# Antibody variants against a bacterial DUF433 protein

A loop tyrosine, flanked by acidic residues and touched by both antibody chains, marks this site on a bacterial DUF433 domain-containing protein. The binder is an antibody Fv, with residues numbered sequentially along each chain. All structures and shifts in binding described here are computed, and none is confirmed by measurement.

Target sequence: MTKSNPLFSRITIDTKVMLGKPTIRGMRITVEQILKSLSAGISQQDLLDEYPELEAEDFQAVFAYVAALVEEEQVFPIQVSA

Starting design: VH: QVQLQESGPGLVKPSETLSLTCTVSGFLISGAHWHWVRQAPGKGLEWLGVIPDGDNTEYNTPFTSRLTISVDTSKNQFSLKLSSVTAADTAVYYCARSLFTSLSHWGQGTLVTVSS VL: EIVLTQSPDFQSVTPKEKVTITCRASQSVGKRLHWYQQKPDQSPKLLIKHASKLESGIPSRFSGSGSGTDFTLTINSLEAEDAATYYCQQDKSPIWTFGQGTKLEIK

Backbone model:
Amino acid sequence: MTKSNPLFSRITIDTKVMLGKPTIRGMRITVEQILKSLSAGISQQDLLDEYPELEAEDFQAVFAYVAALVEEEQVFPIQVSA
Amino acid sequence: QVQLQESGPGLVKPSETLSLTCTVSGFLISGAHWHWVRQAPGKGLEWLGVIPDGDNTEYNTPFTSRLTISVDTSKNQFSLKLSSVTAADTAVYYCARSLFTSLSHWGQGTLVTVSS
Amino acid sequence: EIVLTQSPDFQSVTPKEKVTITCRASQSVGKRLHWYQQKPDQSPKLLIKHASKLESGIPSRFSGSGSGTDFTLTINSLEAEDAATYYCQQDKSPIWTFGQGTKLEIK
């Protein structure tokens, strides 16, 4: 991450919150759960309606965070075993 | 569209383990959070716990030593095990879904009677 | 643990009356307060989420208000099918809790 992106401040890691998984602005909502909900067919708008503390920029932050992780993985590939 | 259905034995003997399964149809179980709620006859609703992503279950305080909630993603099911039951555990047991807040979808409920 | 206390426990009401049910939280829950209706021998049904947002398919005679510790469910013109038990529920805490319930009966 070579440029300042204020969206990354929305992704929080605190061992006292959700066992240290990446979360949204310290809330008990993980990046993982957002992505799983989207992949299960729940829309971004439905999640925003369901959880009023979420903001549209939180989804941009999630995508930017995962995009950075995927980009770094391709540079230093890690084989995930079952 | 999304449907939840509880299943399991309706009668459990004291000191044994109450075991229930909730089958989810119309929705991938990994996409939401899954709850168990119970209601003793003539009483109010009692939240038992939630399994949001497999590693981060929350159990209501009286149940932390007796309750296990687990997910089987291959069967699109989640389950409840409540050990060392007594007559006080006789209730209608509901499974329910949340995305993050509130319980938007509920099963029909299943009565479990604890009796010798 | 956040305790939710509903008032009244029971109310006998006449059709077309305005009915008000309250829920008081032992500590602030912000707007993380939801209302459910349960008819005899049925599963609970979500009516109002986030204190005031009407769930899809719920009649507009139902409304909710409040924030923090004091919340109200209102039925503006009661209908016979509204005879049920109503529960409030909070999810501000990791441990979710329900109020004790308010039973409405038709006179």

At the start, heavy-chain F100 nestles among target I29, Q33, I34, L47 and that tyrosine, Y51. Acidic heavy-chain residues pair with target K21 and R28, while basic light-chain residues pair with target D49, E50 and E53. Each step is built on and compared with the incumbent, the best design so far.

## Step 1: light-chain P94->Y

Given light-chain P94->Y, the model expects essentially unaltered binding. The proline in CDR-L3 rests against target R28, and tyrosine does the same, so the larger ring appears to add little. The starting design remains the incumbent.

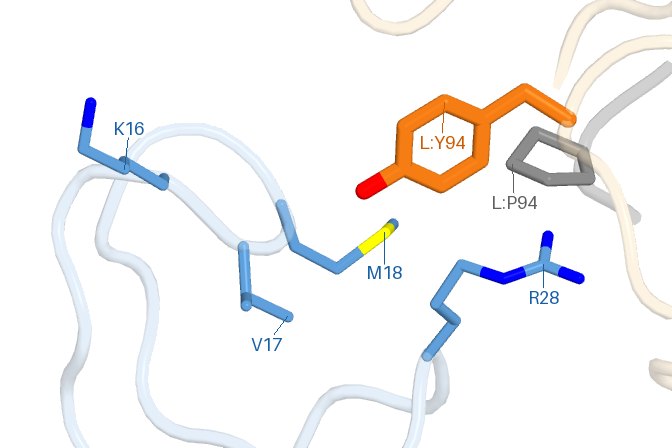
Light-chain P94->Y near target K16, V17, M18 and R28, with the old side chain gray, the new one orange and target residues blue. In every panel, a dashed line is a polar contact in that particular model; a bond that most other predictions lack is treated as absent in the text.

## Step 2: heavy-chain H33->D and N56->I

The sequence containing heavy-chain H33->D and N56->I is predicted to bind more loosely. In the incumbent, the CDR-H1 histidine lies against target Q33 and hydrogen-bonds to it, while the CDR-H2 asparagine touches target L19. The variant cannot be placed reliably, and this step alone cannot separate the two changes. The pair is dropped.

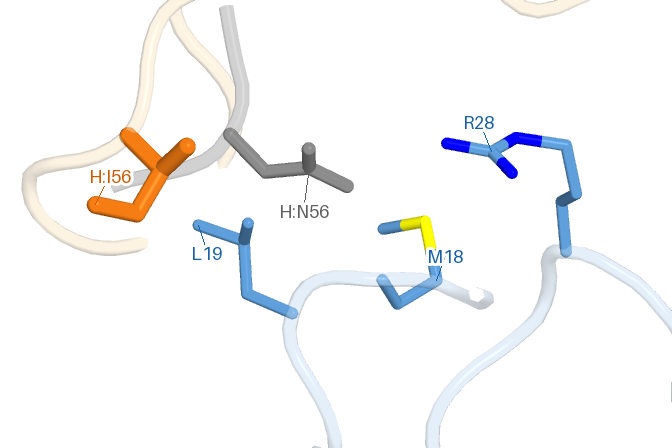
Heavy-chain N56->I near target M18, L19 and R28.

## Step 3: light-chain R32->Y

If the binder takes on light-chain R32->Y, its predicted engagement is largely preserved. The CDR-L1 arginine leans on and hydrogen-bonds to target Y51, and forms a salt bridge with target E53. Tyrosine touches and hydrogen-bonds to both, which may offset the lost charge pair. Arginine stays.

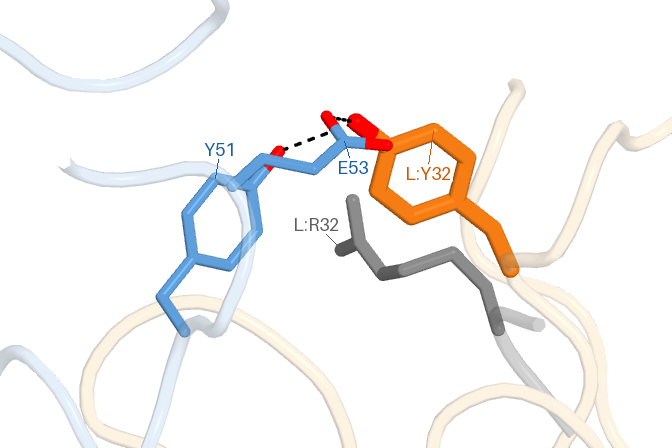
Light-chain R32->Y beside target Y51 and E53.

## Step 4: heavy-chain N56->I

Given heavy-chain N56->I alone, the model expects improved binding. Where asparagine meets only target L19, isoleucine reaches target M18, L19 and K21. A branched hydrocarbon plausibly suits methionine, leucine and the aliphatic stem of lysine better than an amide does. This variant becomes the incumbent, and it points to heavy-chain H33->D as the liability in step 2.

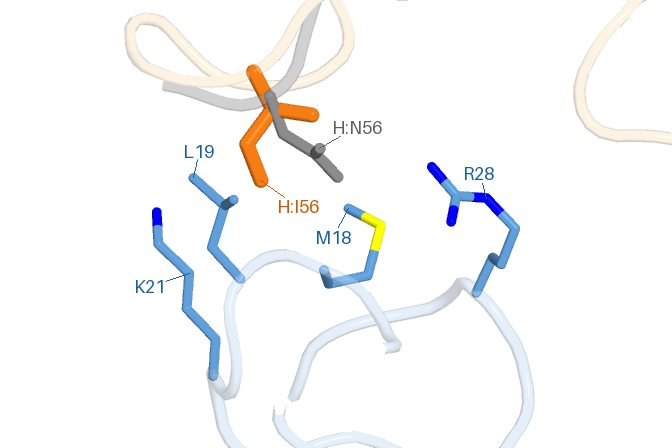
Heavy-chain N56->I with target M18, L19, K21 and R28.

## Step 5: heavy-chain L99->H

The sequence containing heavy-chain L99->H is predicted to bind far more loosely. The CDR-H3 leucine sits against target I42 and E50. No dependable structure emerges for the variant, but a rigid, polar ring may be a poor partner for the target's isoleucine. Leucine is retained.

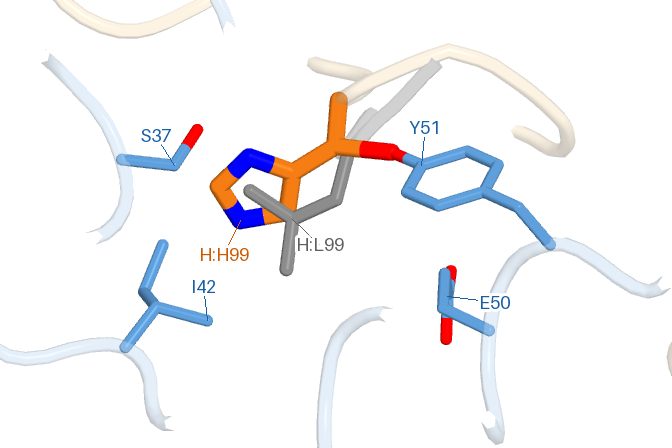
Heavy-chain L99->H near target S37, I42, E50 and Y51.

## Step 6: heavy-chain G31->Y

If the binder takes on heavy-chain G31->Y, its engagement is expected to be impaired. The CDR-H1 glycine hydrogen-bonds through its backbone to target S37. Tyrosine gains contact with target K36 and A40 but loses that bond, perhaps because its bulk holds the loop away from the helix. The incumbent stands.

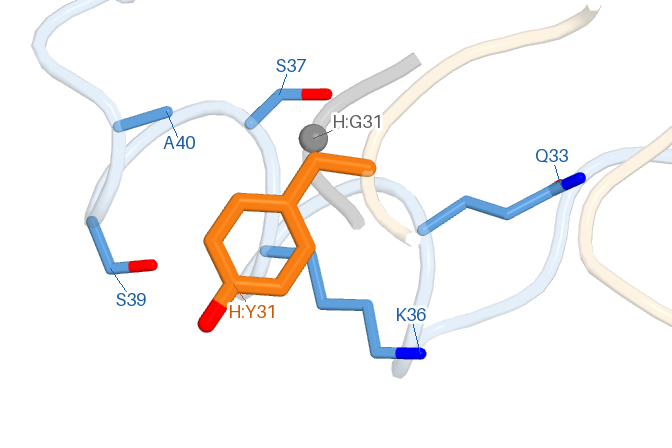
Heavy-chain G31->Y with target Q33, K36, S37, S39 and A40.

## Step 7: heavy-chain E58->F

Given heavy-chain E58->F, the model expects about the same binding. This CDR-H2 position trades a salt bridge with target R28 for nonpolar contact with target M18. Elsewhere, the backbones of light-chain D91 and K92 gain hydrogen bonds to target R28, and heavy-chain T101 gains one to the target E50 backbone. Gains and losses seem to cancel, and the incumbent is unchanged.

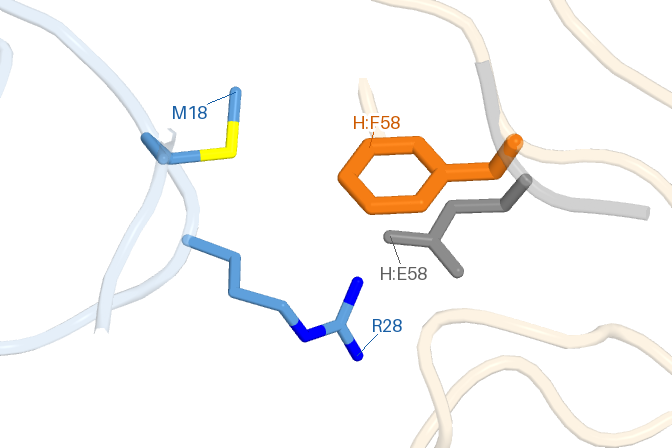
Heavy-chain E58->F beside target M18 and R28.

## Step 8: heavy-chain F27->I and S102->F

The sequence containing heavy-chain F27->I and S102->F has weaker computed binding. In CDR-H1, phenylalanine covers target A40 and I42, whereas the shorter isoleucine finds no lasting contact. In CDR-H3, the incumbent's serine and the new phenylalanine both merely graze target E50. Target K21 also loses its salt bridge with heavy-chain D53 and its contact with heavy-chain I56. The missing CDR-H1 ring is a plausible cause, but neither change is isolated. Both are discarded.

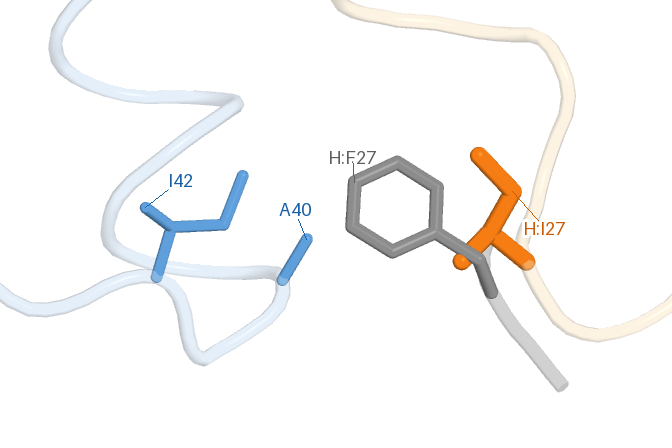
Heavy-chain F27->I beside target A40 and I42.

## Step 9: heavy-chain G31->L

With heavy-chain G31->L, modelled engagement is impaired. The variant has no trustworthy placement, so the fate of the backbone bond to target S37 is unknown. An aliphatic and an aromatic replacement now both rank below glycine, which suggests a shortage of room. Glycine stays.

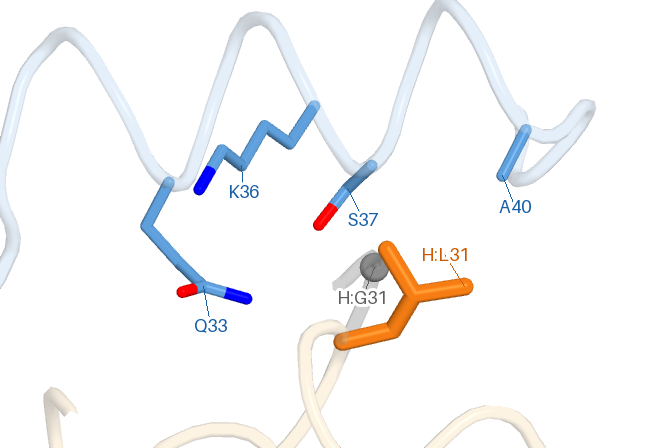
Heavy-chain G31->L near target Q33, K36, S37 and A40.

## Step 10: heavy-chain P52->T and D53->W

Given heavy-chain P52->T and D53->W, the model expects diminished binding. In the incumbent's CDR-H2, proline just brushes target Q33, and aspartate pairs with target K21 while lying near the like-charged target E32. The new contacts are uncertain. Lost charge, added bulk or a looser loop could each be responsible, and neither change is kept.

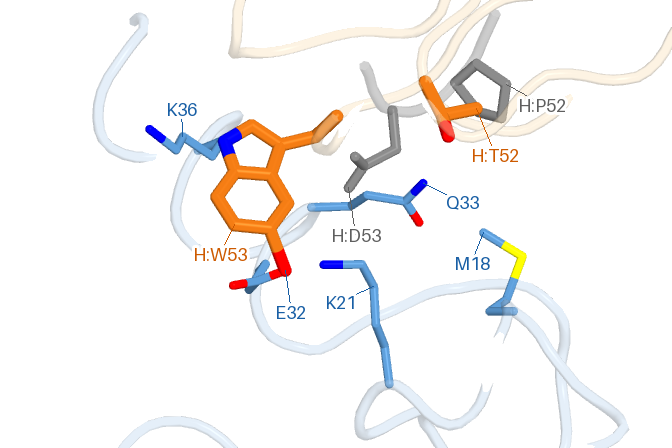
Heavy-chain P52->T and D53->W with target M18, K21, E32, Q33 and K36.

## Step 11: heavy-chain D53->R and light-chain R32->V

The sequence containing heavy-chain D53->R and light-chain R32->V is predicted to bind less tightly. The new arginine gives up the salt bridge to target K21, instead touching target Q33 and K36 and hydrogen-bonding to target S37 and the Q33 backbone. The valine loses the hydrogen bond to target Y51 and scarcely reaches that residue.

Nearby, the heavy-chain G54 backbone bonds to target K21 and heavy-chain D55 meets target M18, but heavy-chain I56 leaves target K21 and heavy-chain E58 loses its bridge to target R28. The losses apparently outweigh the gains, though either change could be to blame. The incumbent holds.

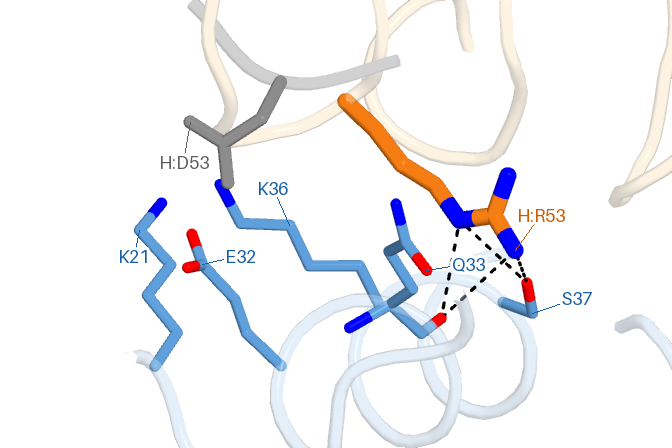
Heavy-chain D53->R with target K21, E32, Q33, K36 and S37.

## Step 12: heavy-chain L99->F

If the binder takes on heavy-chain L99->F, its predicted engagement is impaired. Phenylalanine touches target I42 and E50 just as leucine does, so the contacts do not explain the drop. Taken with the larger penalty for histidine, it suggests that both shape and nonpolar character matter here. Leucine remains.

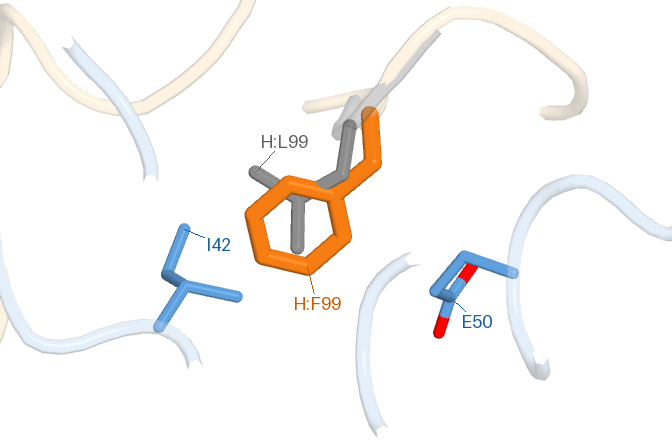
Heavy-chain L99->F beside target I42 and E50.

## Step 13: heavy-chain S30->Y

Given heavy-chain S30->Y, the model expects little difference in binding. In the incumbent, this CDR-H1 serine makes a backbone hydrogen bond to target Q33, while tyrosine instead lies along target K36. The exchange looks roughly even and is not carried forward.

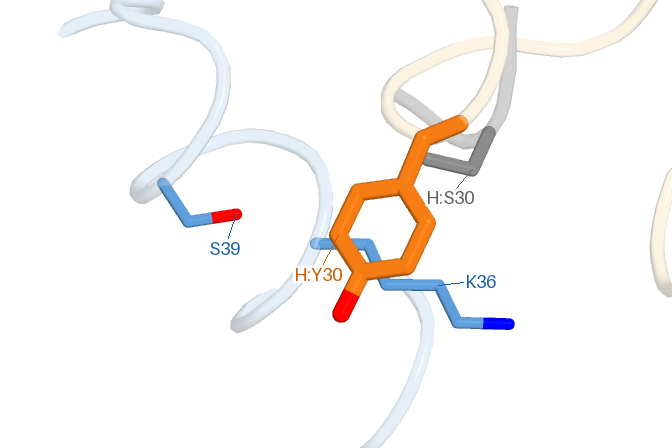
Heavy-chain S30->Y near target K36 and S39.

## Step 14: heavy-chain H33->Q

The sequence containing heavy-chain H33->Q is predicted to bind more tightly. The incumbent's histidine presses against target Q33 without the hydrogen bond seen at the start, and glutamine only skims that residue. The contacts offer no clear reason for the gain. A flexible, neutral side chain may ease crowding without bringing the charge of aspartate. The change joins heavy-chain N56->I in the new incumbent.

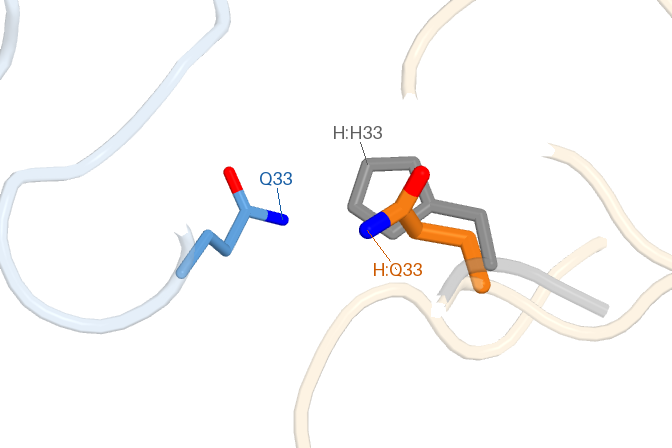
Heavy-chain H33->Q beside target Q33.

## Step 15: light-chain R32->H

With light-chain R32->H, engagement is expected to be roughly preserved. Histidine touches target Y51 and E53, losing arginine's hydrogen bond to the former and replacing the salt bridge to the latter with a hydrogen bond.

Elsewhere, heavy-chain D53 bonds to target T30, and heavy-chain L99 and T101 gain contacts with target E50. Heavy-chain D55 loses its bridge to target K21, and light-chain K53 its bond to the target D49 backbone. These shifts appear to balance, and arginine is kept.

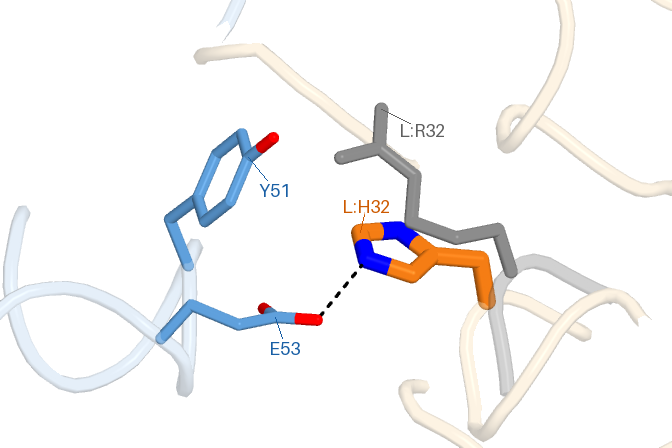
Light-chain R32->H beside target Y51 and E53.

## Step 16: heavy-chain G31->E

Given heavy-chain G31->E, the model expects greatly diminished binding. Glycine's backbone bonds to target S37, but the glutamate variant yields no credible arrangement for comparison. Crowding would fit all three replacements, and burying a charge against the helix could add to the cost. The change is rejected.

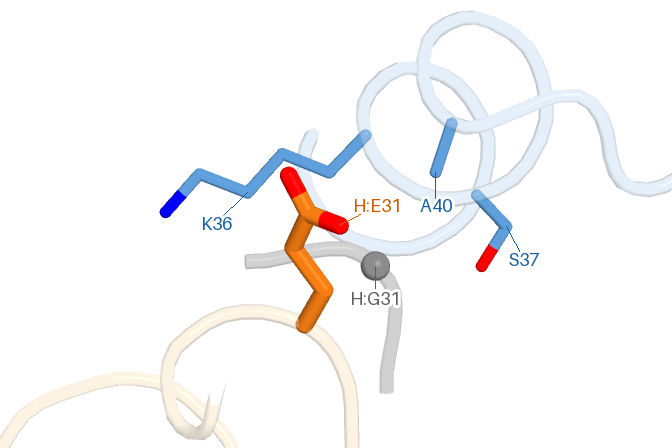
Heavy-chain G31->E near target K36, S37 and A40.

## Step 17: heavy-chain P52->I and E58->F

The sequence containing heavy-chain P52->I and E58->F has tighter computed binding. Isoleucine exchanges the incumbent proline's backbone hydrogen bond to target Q33 for contact with target M18 and Q33. Phenylalanine again gives up the bridge to target R28 and settles against target M18. Heavy-chain D53 gains a hydrogen bond to target T30 and contact with target E32 and Q33.

Heavy-chain E58->F alone is about neutral on an earlier incumbent, so the benefit may come from the isoleucine or from the pair enclosing the methionine together. Both changes are kept.

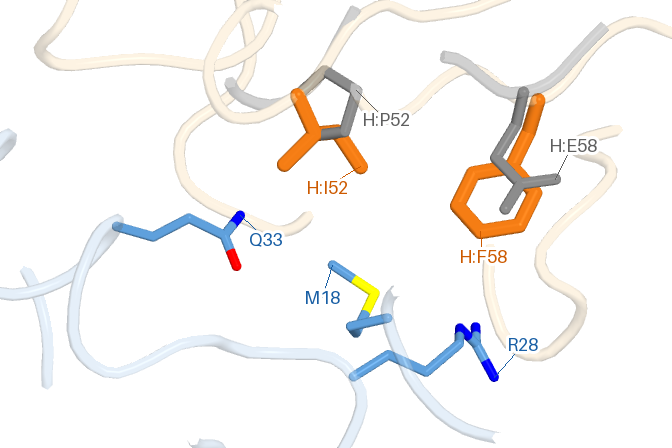
Heavy-chain P52->I and E58->F with target M18, R28 and Q33.

## The design with heavy-chain H33->Q, P52->I, N56->I and E58->F

The top-ranked variant carries these four heavy-chain changes and the original light chain. Its predicted binding is far better than that of the start, and its interface is modelled with moderate confidence.

Final design: VH: QVQLQESGPGLVKPSETLSLTCTVSGFLISGAQWHWVRQAPGKGLEWLGVIIDGDITFYNTPFTSRLTISVDTSKNQFSLKLSSVTAADTAVYYCARSLFTSLSHWGQGTLVTVSS VL: EIVLTQSPDFQSVTPKEKVTITCRASQSVGKRLHWYQQKPDQSPKLLIKHASKLESGIPSRFSGSGSGTDFTLTINSLEAEDAATYYCQQDKSPIWTFGQGTKLEIK

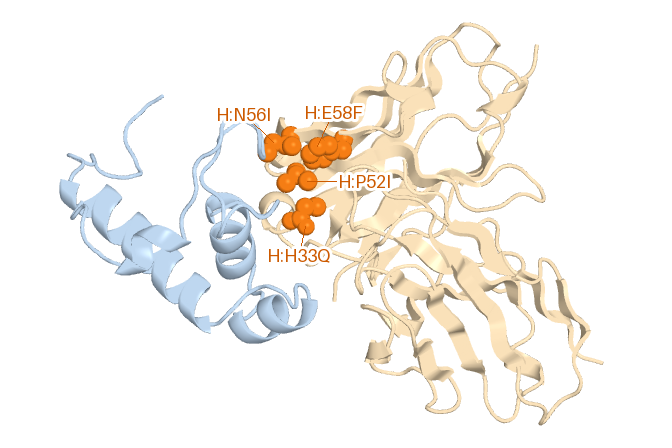
The whole final complex, with the target pale blue, the binder pale orange and side chains that differ from the start as orange spheres.

## What this target wants

The predictions favor nonpolar cover around target M18 and L19, supplied by heavy-chain I56 together with the I52 and F58 pair. Next to this patch, heavy-chain D53 and D55 provide acidic partners for target K21. Heavy-chain F100, which is never varied, fills the hydrophobic center, while heavy-chain F27 and L99 meet target I42. At heavy-chain position 33, neutral glutamine is preferred.

Facing the target's acidic stretch, light-chain K49 and H50 engage target E50. Light-chain position 32 accepts arginine, tyrosine or histidine, all able to reach target Y51 and form hydrogen bonds.

The predictions argue against adding a side chain at heavy-chain G31, putting a ring in place of heavy-chain L99, or placing aspartate at heavy-chain position 33. Shrinking heavy-chain F27 or light-chain R32 and replacing heavy-chain D53 with a bulky residue also look unfavorable, although that evidence comes only from paired changes.